# Sixteen Positions of Contact: Reworking a Three-Helix Minibinder for a PadR-Family Domain

The target is the PadR N-terminal domain-containing transcription regulator from a Heimdallarchaeota archaeon, possibly one domain of a longer protein. PadR-family proteins are known as DNA-binding transcription regulators.

Target sequence: MDELEDQYSKWKGQLNRGLIEFVTLLLLRKERHGYDILQLIRANIPVAEEIADGPIYALLSRLKHRGFLSSKLLQKQGKNRRYFSLTSSGVNLLQKMLQDWEIITSAIGEFQDISES

The binder is a 63-residue minibinder with three helices.

Starting design: WRRRRNEAFQDAFDYMLEDAADRGLDADEKLDRIVESLEGEDDPENQEFAAWLRRAKRARRAQ

Here is the predicted structure of the unmutated complex.
């Protein structure tokens, strides 16, 4: 692997990890089953289209054990499915992330315009 | 700490098995793909989870 591909792969991996966490919290403003989260990410974030299930399961479990998510089994149509939702701490974390994300995206747009002028 | 991490790993493993069963997928094949993907990431916790999953998979097969 040459230096370009190595550096790009490292950057992409770091970006996706933080992005996936942020988007997962954003999606969990509505109670969801874990597979729904994976499908929504793959369908709407092309750079993460190949994301595997493992990172999602690990993330959901980590966030739950840190107090940002809760989970419960819901019986729907005779099936028991595990659903996740934000705790109040999870909502607070998401609000901080949303504020920073808005600032970051605006700044990136500004930097791109400066380089083109 | 280590005990809380193992509990989180167990929960994640259980989530994977629940999801595979719900979708009618082969659990062993699913676990292999997940371990592969976790090992390919530059994330110490994901590396640790992959190692844990390899042990859990061996224990499951040994009965």
């Amino acid at each position: 692997m040459d230096e370009l591909e190595d550096q790009y792969s490292k950057w992409k991996g770091q970006l996706n990890r933080g992005l996936i966490e942020f988007v997962t919290l954003l999606l969990l403003r509505k109670e969801r089953h874990g597979y729904d989260i994976l499908q929504l990410i793959r369908a709407n974030i092309p750079v993460a289209e190949e994301i595997a299930d493992g990172p999602i399961y690990a993330l959901l479990s980590r966030l739950k054990h840190r107090g940002f998510l809760s989970s419960k089994l819901l019986q729907k149509q005779g099936k028991n499915r595990r659903y996740f939702s934000l705790t109040s701490s999870g909502v607070n974390l998401l609000q901080k992330m949303l504020q920073d994300w808005e600032i970051i995206t605006s700044a990136i747009g500004e930097f791109q315009d400066i380089s083109e002028s | 700490w280590r005990r809380r991490r193992n509990e989180a790993f167990q929960d994640a493993f259980d989530y994977m098995l629940e999801d595979a069963a719900d979708r009618g997928l082969d659990a062993d094949e699913k676990l292999d793909r997940i371990v592969e993907s976790l090992e390919g990431e530059d994330d110490p916790e994901n590396q640790e989870f992959a190692a844990w999953l390899r042990r859990a998979k061996r224990a499951r097969r040994a009965q």

In the model, helix 1 does most of the work. A8, D11 and Y15 lie along target S61, K64, H65, R82 and F84, while A12, M16 and D19 meet target Y57. E18 and D22 pair with target R82 and R81, and R23 reaches Y35 and D53. Helix 2 adds K30, I34 and L38 around target D53, G54 and P55. D43, in the loop that follows, pairs with target R17, and helix 3 brings E45 to R62 and F49 to A58.

No experiment stands behind any of this: the structures are computed, and each effect is called from a structure prediction model's own confidence in the interface. Each trial is compared with the template, meaning the best design so far.

## Trial 1: E7M/R23Q/E41Q

Problem: Three charged residues become uncharged: E7 and R23 on helix 1, and E41 in the loop after helix 2. Can the interface spare those charges?

Solution: The set is predicted to be tolerated, with no real change, so the template stays. M7 now lies against target H65, which E7 only grazed. Q23 loses R23's salt bridge with target D53 and most of its contact with Y35. Q41 stays at the margin, near A52 and P55. The gain at 7 may offset the loss at 23, but the trial cannot separate them.

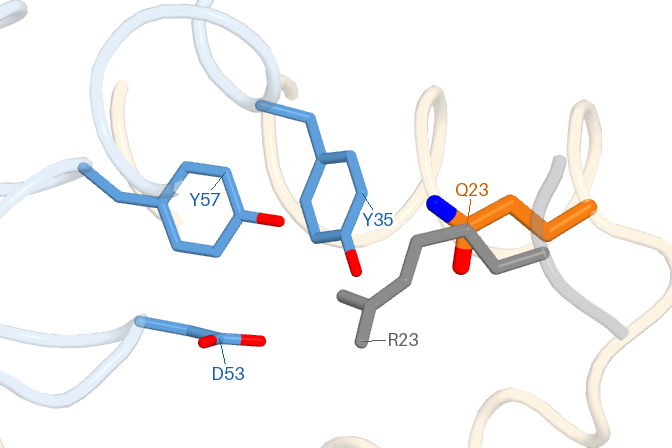
R23Q on the binder, old side chain gray and new one orange, with target Y35, D53 and Y57 in blue. Only one of the repeated predictions is pictured each time, with dashes for its possible hydrogen bonds; the text follows the consensus of the predictions, so the two can differ.

## Trial 2: E7R/M16L/D19E/I34V

Problem: E7R reverses a charge on helix 1, while M16L, D19E and, on helix 2, I34V keep the character of the side chain. Does the interface notice?

Solution: The modelled interface neither improves nor deteriorates, and the template is kept. L16 still covers target Y57, and E19 keeps its hydrogen bond there. V34 holds on to G54 but drops D53 and Y57, and R23's salt bridge with D53 disappears. Conserved side-chain character probably explains the small effect.

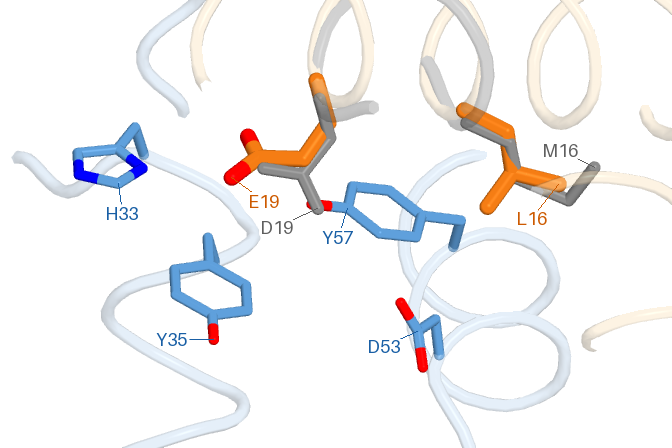
D19E and M16L on the binder, beside target H33, Y35, D53 and Y57.

## Trial 3: K30Y

Problem: On helix 2, a positively charged lysine gives way to an uncharged aromatic. Can tyrosine take its place?

Solution: This single replacement is predicted to be tolerated, about level with the template, which stays. K30 forms a salt bridge with target D53; Y30 swaps it for a hydrogen bond and packing against the same residue. Tyrosine's polar group and ring probably make up for the missing charge.

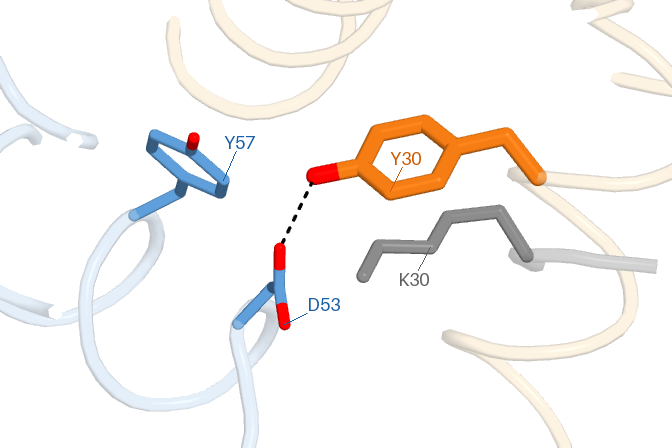
K30Y on the binder, beside target D53 and Y57.

## Trial 4: E7R/A8I/Y15M

Problem: Helix 1 receives a reversed charge at 7, a larger hydrophobic side chain at 8, and a flexible one in place of an aromatic at 15. Does the new mix serve as well?

Solution: No clear change is predicted, and the template remains. I8 keeps the hydrogen bond from its backbone to target S61 and spreads over S61, R62 and H65. M15 gives up R82 but touches Y57, L60, S61 and F84. Both new side chains are hydrophobic, which probably keeps the surface covered.

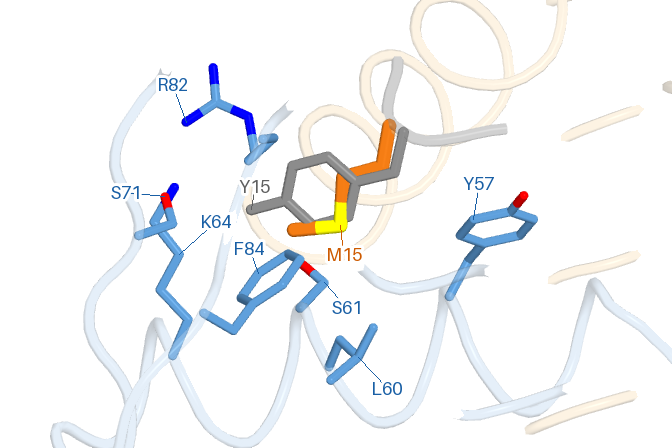
Y15M on the binder, beside target Y57, L60, S61, K64, S71, R82 and F84.

## Trial 5: A8L/Y15K/F49E

Problem: A8L enlarges a small helix 1 residue, while Y15K and, on helix 3, F49E turn aromatics into charges. Will the binder hold its place?

Solution: The modelled interface deteriorates sharply, so the template stands. The binder's placement is no longer reliable, so no new contacts can be read. What was at stake is clear: Y15 against target S61, R82 and F84, and F49 against A58. Lysine near R82 probably suffers from like charge, though the three replacements cannot be told apart.

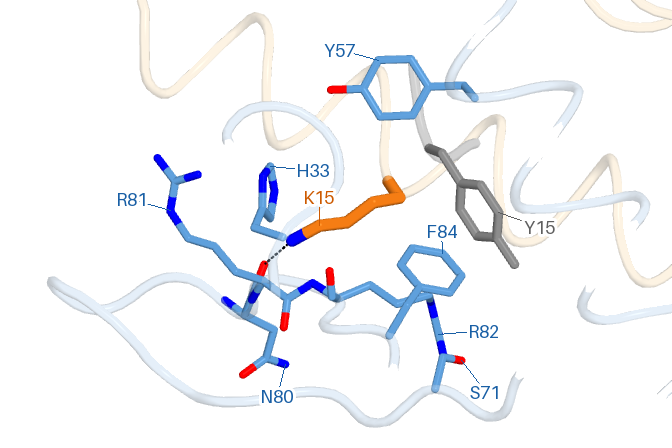
Y15K on the binder, beside target H33, Y57, S71, N80, R81, R82 and F84.

## Trial 6: Y15R

Problem: Position 15, midway along helix 1, now changes alone, from tyrosine to arginine. Is a long, positively charged side chain acceptable there?

Solution: It is predicted to be damaging, and the template is unchanged. Tyrosine's contacts with target S61, R82 and F84 have no dependable replacement, because the model loses confidence in the pose. Arginine would bring positive charge towards R82 and K64, a likely source of repulsion.

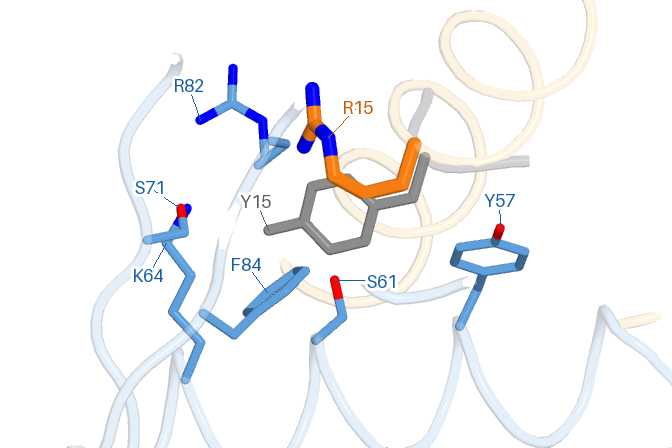
Y15R on the binder, beside target Y57, S61, K64, S71, R82 and F84.

## Trial 7: A12S/R23Y/E45D

Problem: A12S adds a polar group on helix 1, R23Y trades charge for an aromatic near that helix's end, and E45D shortens an acid on helix 3. Can all three be absorbed?

Solution: The modelled interface deteriorates, and the template carries on. A12 had covered target Y57, R23 had bonded to Y35 and D53, and E45 had paired with R62; the new pose is too uncertain to show what replaces them. Losing the positive charge opposite D53 may contribute, but nothing here isolates it.

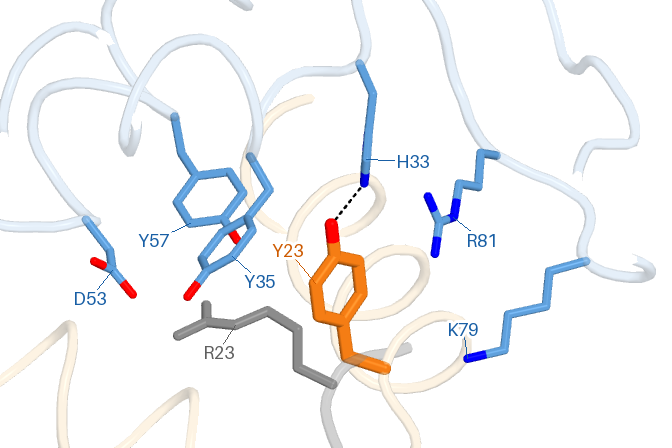
R23Y on the binder, beside target H33, Y35, D53, Y57, K79 and R81.

## Trial 8: A8I/Y15W/K30Y/D42Q

Problem: Larger side chains arrive at 8 and 15 on helix 1, tyrosine returns at 30 on helix 2, and D42Q removes a loop charge. Does extra bulk help?

Solution: The combination is predicted to be advantageous and becomes the new template. I8 again extends over target S61, R62 and H65. W15 keeps Y15's partners and adds L60 and K64, while Y30 bonds to D53. Position 42 has no steady contact before or after. The broader nonpolar surface at 8 and 15 is a plausible cause, although the gain belongs to the set.

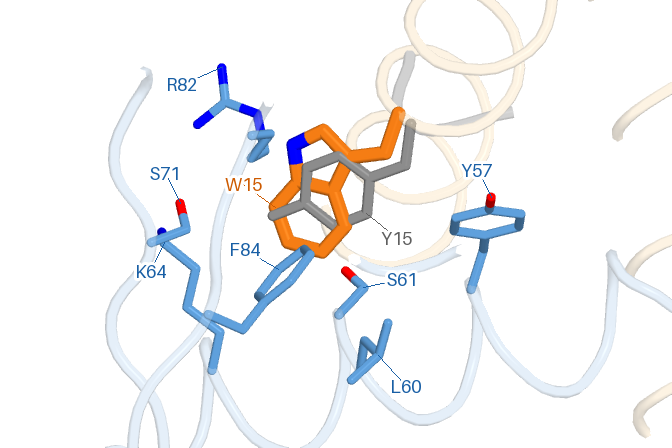
Y15W on the binder, beside target Y57, L60, S61, K64, S71, R82 and F84.

## Trial 9: D22E

Problem: One helix 1 acid becomes a slightly longer one. Does the added reach matter?

Solution: Little changes in the prediction, and the template is retained. E22 keeps the salt bridge with target R81 and adds contacts with K79, including a hydrogen bond from its own backbone. The negative charge was already in place, which probably leaves little to gain.

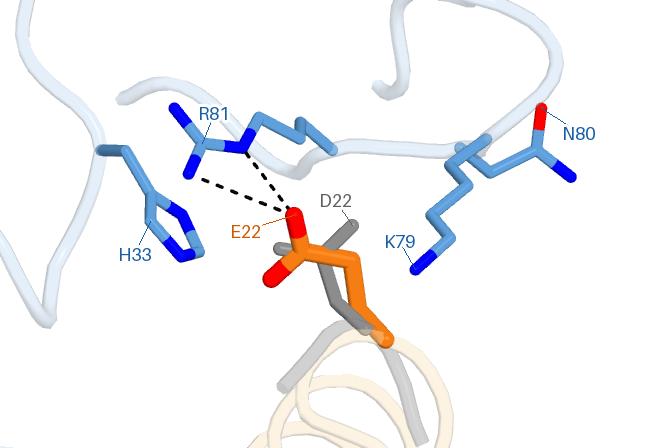
D22E on the binder, beside target H33, K79, N80 and R81.

## Trial 10: I8W/N46Y/F49Y

Problem: Aromatics now fill position 8 on helix 1 and 46 on helix 3, while F49Y adds a polar group on helix 3. Is more aromatic surface better still?

Solution: The modelled interface deteriorates, so the template holds. W8 gains target A58 but loses the backbone hydrogen bond to S61. Y46 reaches P55 and A58, while Y49 nearly lets go of A58 and loses G54. The lost bond and weaker contact at 49 may outweigh the gains; which replacement is to blame stays open.

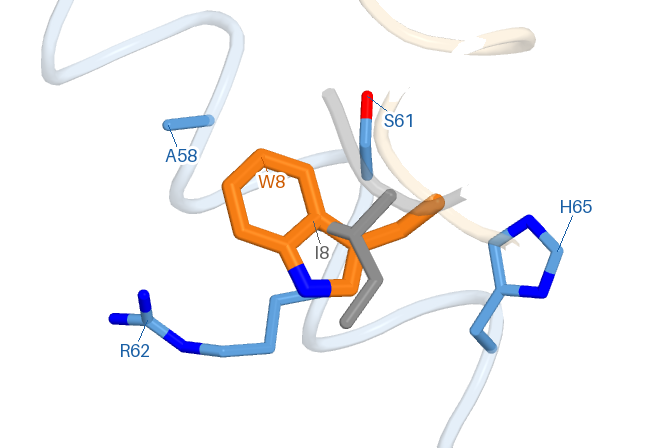
I8W on the binder, beside target A58, S61, R62 and H65.

## Trial 11: A12Y/W15I/D19R/R23M

Problem: Four helix 1 positions change together: a small residue becomes bulky, tryptophan shrinks to isoleucine, an acid becomes a base, and arginine loses its charge. Does the helix keep its footing?

Solution: This set is predicted to be severely damaging; the template stays. It disturbs A12 and D19 at target Y57, W15's broad contact from L60 to F84, and R23's links to Y35 and D53, and no trustworthy pose emerges. Bulk at 12 and lost aromatic surface at 15 are both possible causes.

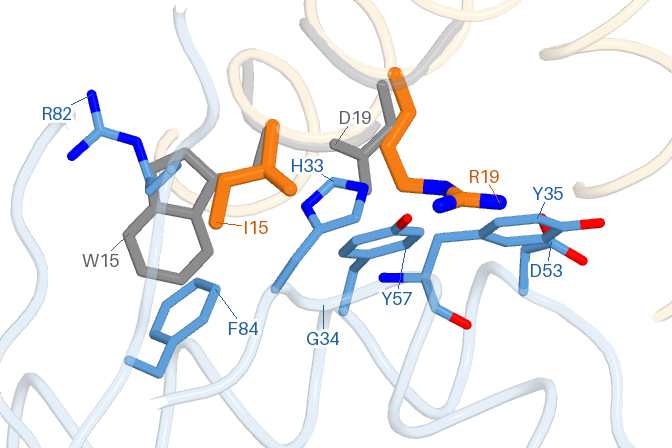
W15I and D19R, with the variant laid onto the earlier design's pose, beside target H33, G34, Y35, D53, Y57, R82 and F84.

## Trial 12: R4E/E7R/D11T

Problem: Near the start of helix 1, R4E and E7R reverse two charges, and D11T removes one. Does the new pattern suit the target?

Solution: The modelled interface improves, giving a new template. E4 forms a salt bridge with target R66, and R7 lies against H65. T11 keeps the hydrogen bond to H65 and also touches S61. R23 loses its hydrogen bond to Y35, evidently an affordable loss here. Opposite charges at E4 and R66 offer a sensible partial explanation.

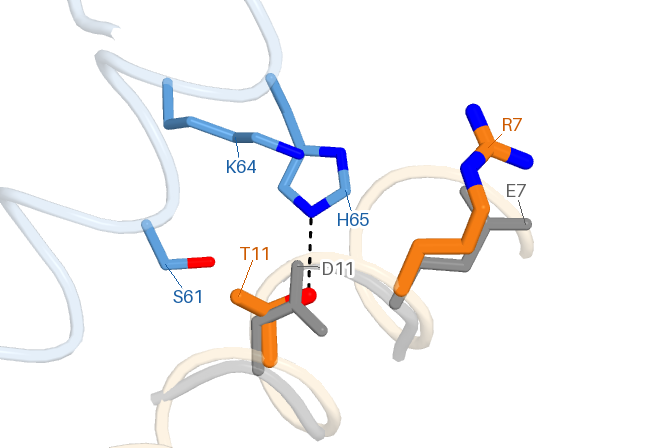
D11T and E7R on the binder, beside target S61, K64 and H65.

## Trial 13: W1G

Problem: The binder's first residue, in the loose stretch before helix 1, goes from the largest side chain to none. Does it matter?

Solution: This lone replacement is predicted to be advantageous, and the template now carries G1. Neither residue has a steady contact with the target, so the contacts do not explain the gain.

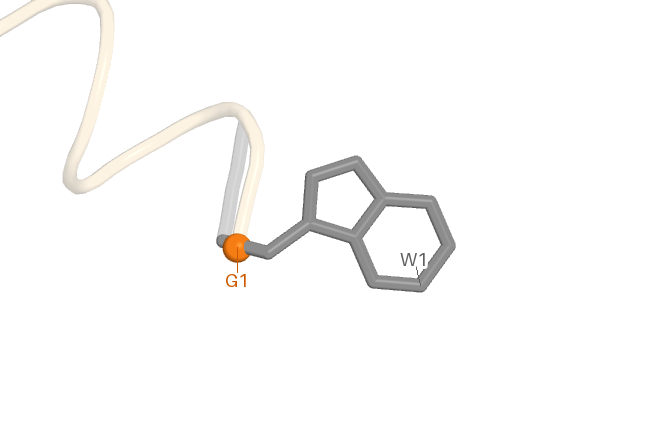
W1G on the binder, with no target residue close enough to be drawn.

## Trial 14: W15D/D19M/L38V

Problem: On helix 1, W15D introduces an acid and D19M removes one; on helix 2, L38V trims a hydrophobic side chain. Can charge pairing stand in for aromatic surface?

Solution: The modelled interface deteriorates sharply, and the template is kept. D15 does gain salt bridges with target K64 and R82, but gives up L60, S61 and F84. M19 loses its hydrogen bond to Y57, V38 loosens at P55, and E4 drops R66. Lost nonpolar contact probably outweighs the new charge pairs, though the blame is shared.

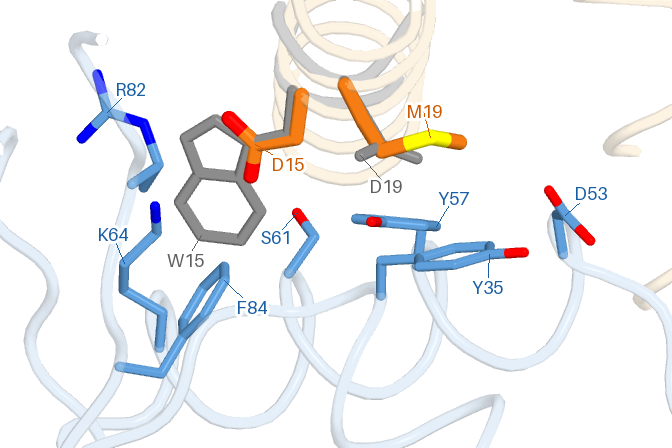
W15D and D19M on the binder, beside target Y35, D53, Y57, S61, K64, R82 and F84.

## Trial 15: E45D

Problem: On helix 3, glutamate becomes the shorter aspartate, this time alone. Is the length needed?

Solution: It is predicted to be tolerated, with no meaningful change, and the template remains. E45's salt bridge with target R62 vanishes and D45 finds no steady partner. The shorter side chain probably falls short, yet this contact seems dispensable.

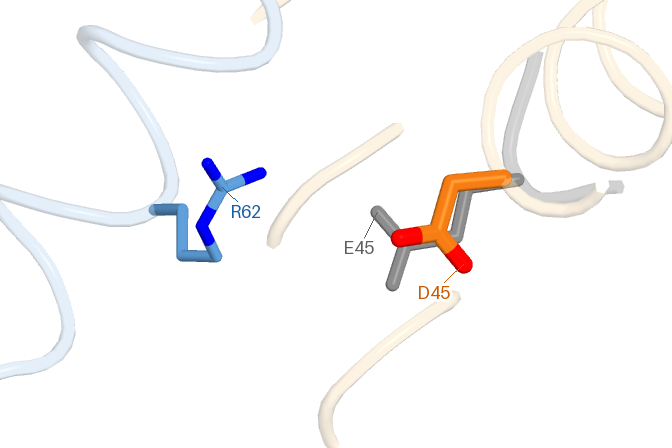
E45D on the binder, beside target R62.

## Trial 16: D32N/I34V/N46L

Problem: Helix 2 loses a charge at 32 and a little bulk at 34, while helix 3 swaps polar asparagine for leucine at 46. Does the balance shift?

Solution: The modelled interface improves, and these replacements enter the template. L46 settles against target P55, which N46 only grazed. V34 gives up D53 and stays just within reach of G54, and position 32 touches nothing steadily in either form. Hydrophobic L46 beside proline is a reasonable explanation, but it is not isolated.

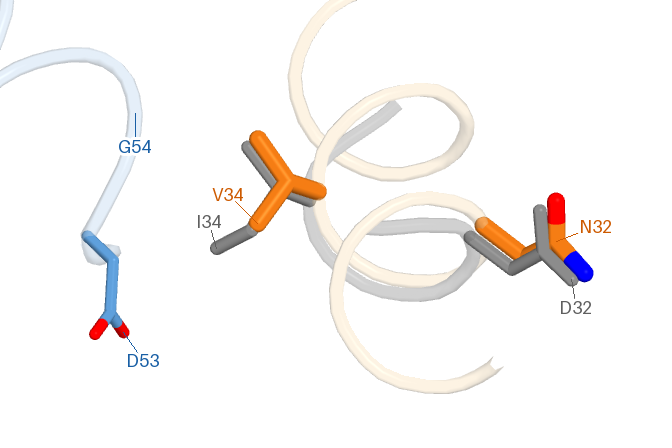
I34V and D32N on the binder, beside target D53 and G54.

## The best design, and what this target wants

The design from trial 16 is the overall best, with a predicted interface far better than the start's.

Final design: GRRERNRIFQTAFDWMLEDAADRGLDADEYLNRVVESLEGEQDPELQEFAAWLRRAKRARRAQ

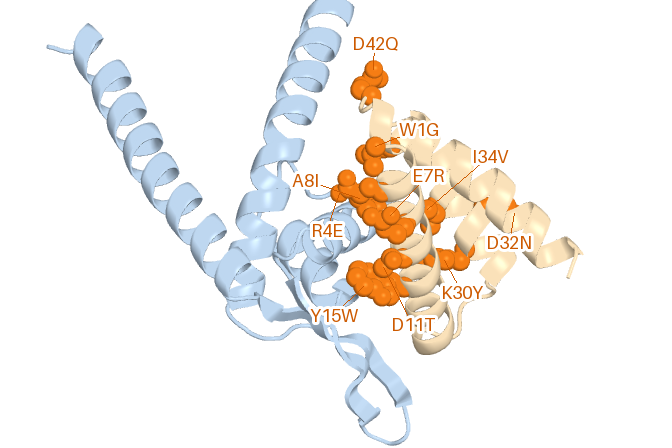
The whole final complex, target pale blue and binder pale orange, with side chains that differ from the start as orange spheres.

The predictions favor a broad aromatic at position 15, set among target Y57, L60, S61, K64, R82 and F84. Tryptophan is in the best design and methionine was tolerated in company. Arginine alone was damaging, and the sets with lysine, aspartate or isoleucine fared far worse.

Position 8 seems to suit a mid-sized hydrophobic such as isoleucine, which keeps the backbone bond to S61; sets with leucine or tryptophan did poorly, for reasons not isolated. A small residue at 12 and a hydrophobic one at 16 fit against Y57.

Acids suit the target's basic patches: E4 by R66, E18 by R82, and D22 or E22 by R81. Near target D53, Y30 works as well as lysine. R23 is best kept, though glutamine was tolerated in one set. On helix 3, L46 by P55 and F49 by A58 favor nonpolar contact, while E45 can be shortened.

What to avoid, on these predictions, is positive charge at 15, or giving up its nonpolar surface for salt bridges. W1G is a reminder that some predicted gains come with no contact to explain them.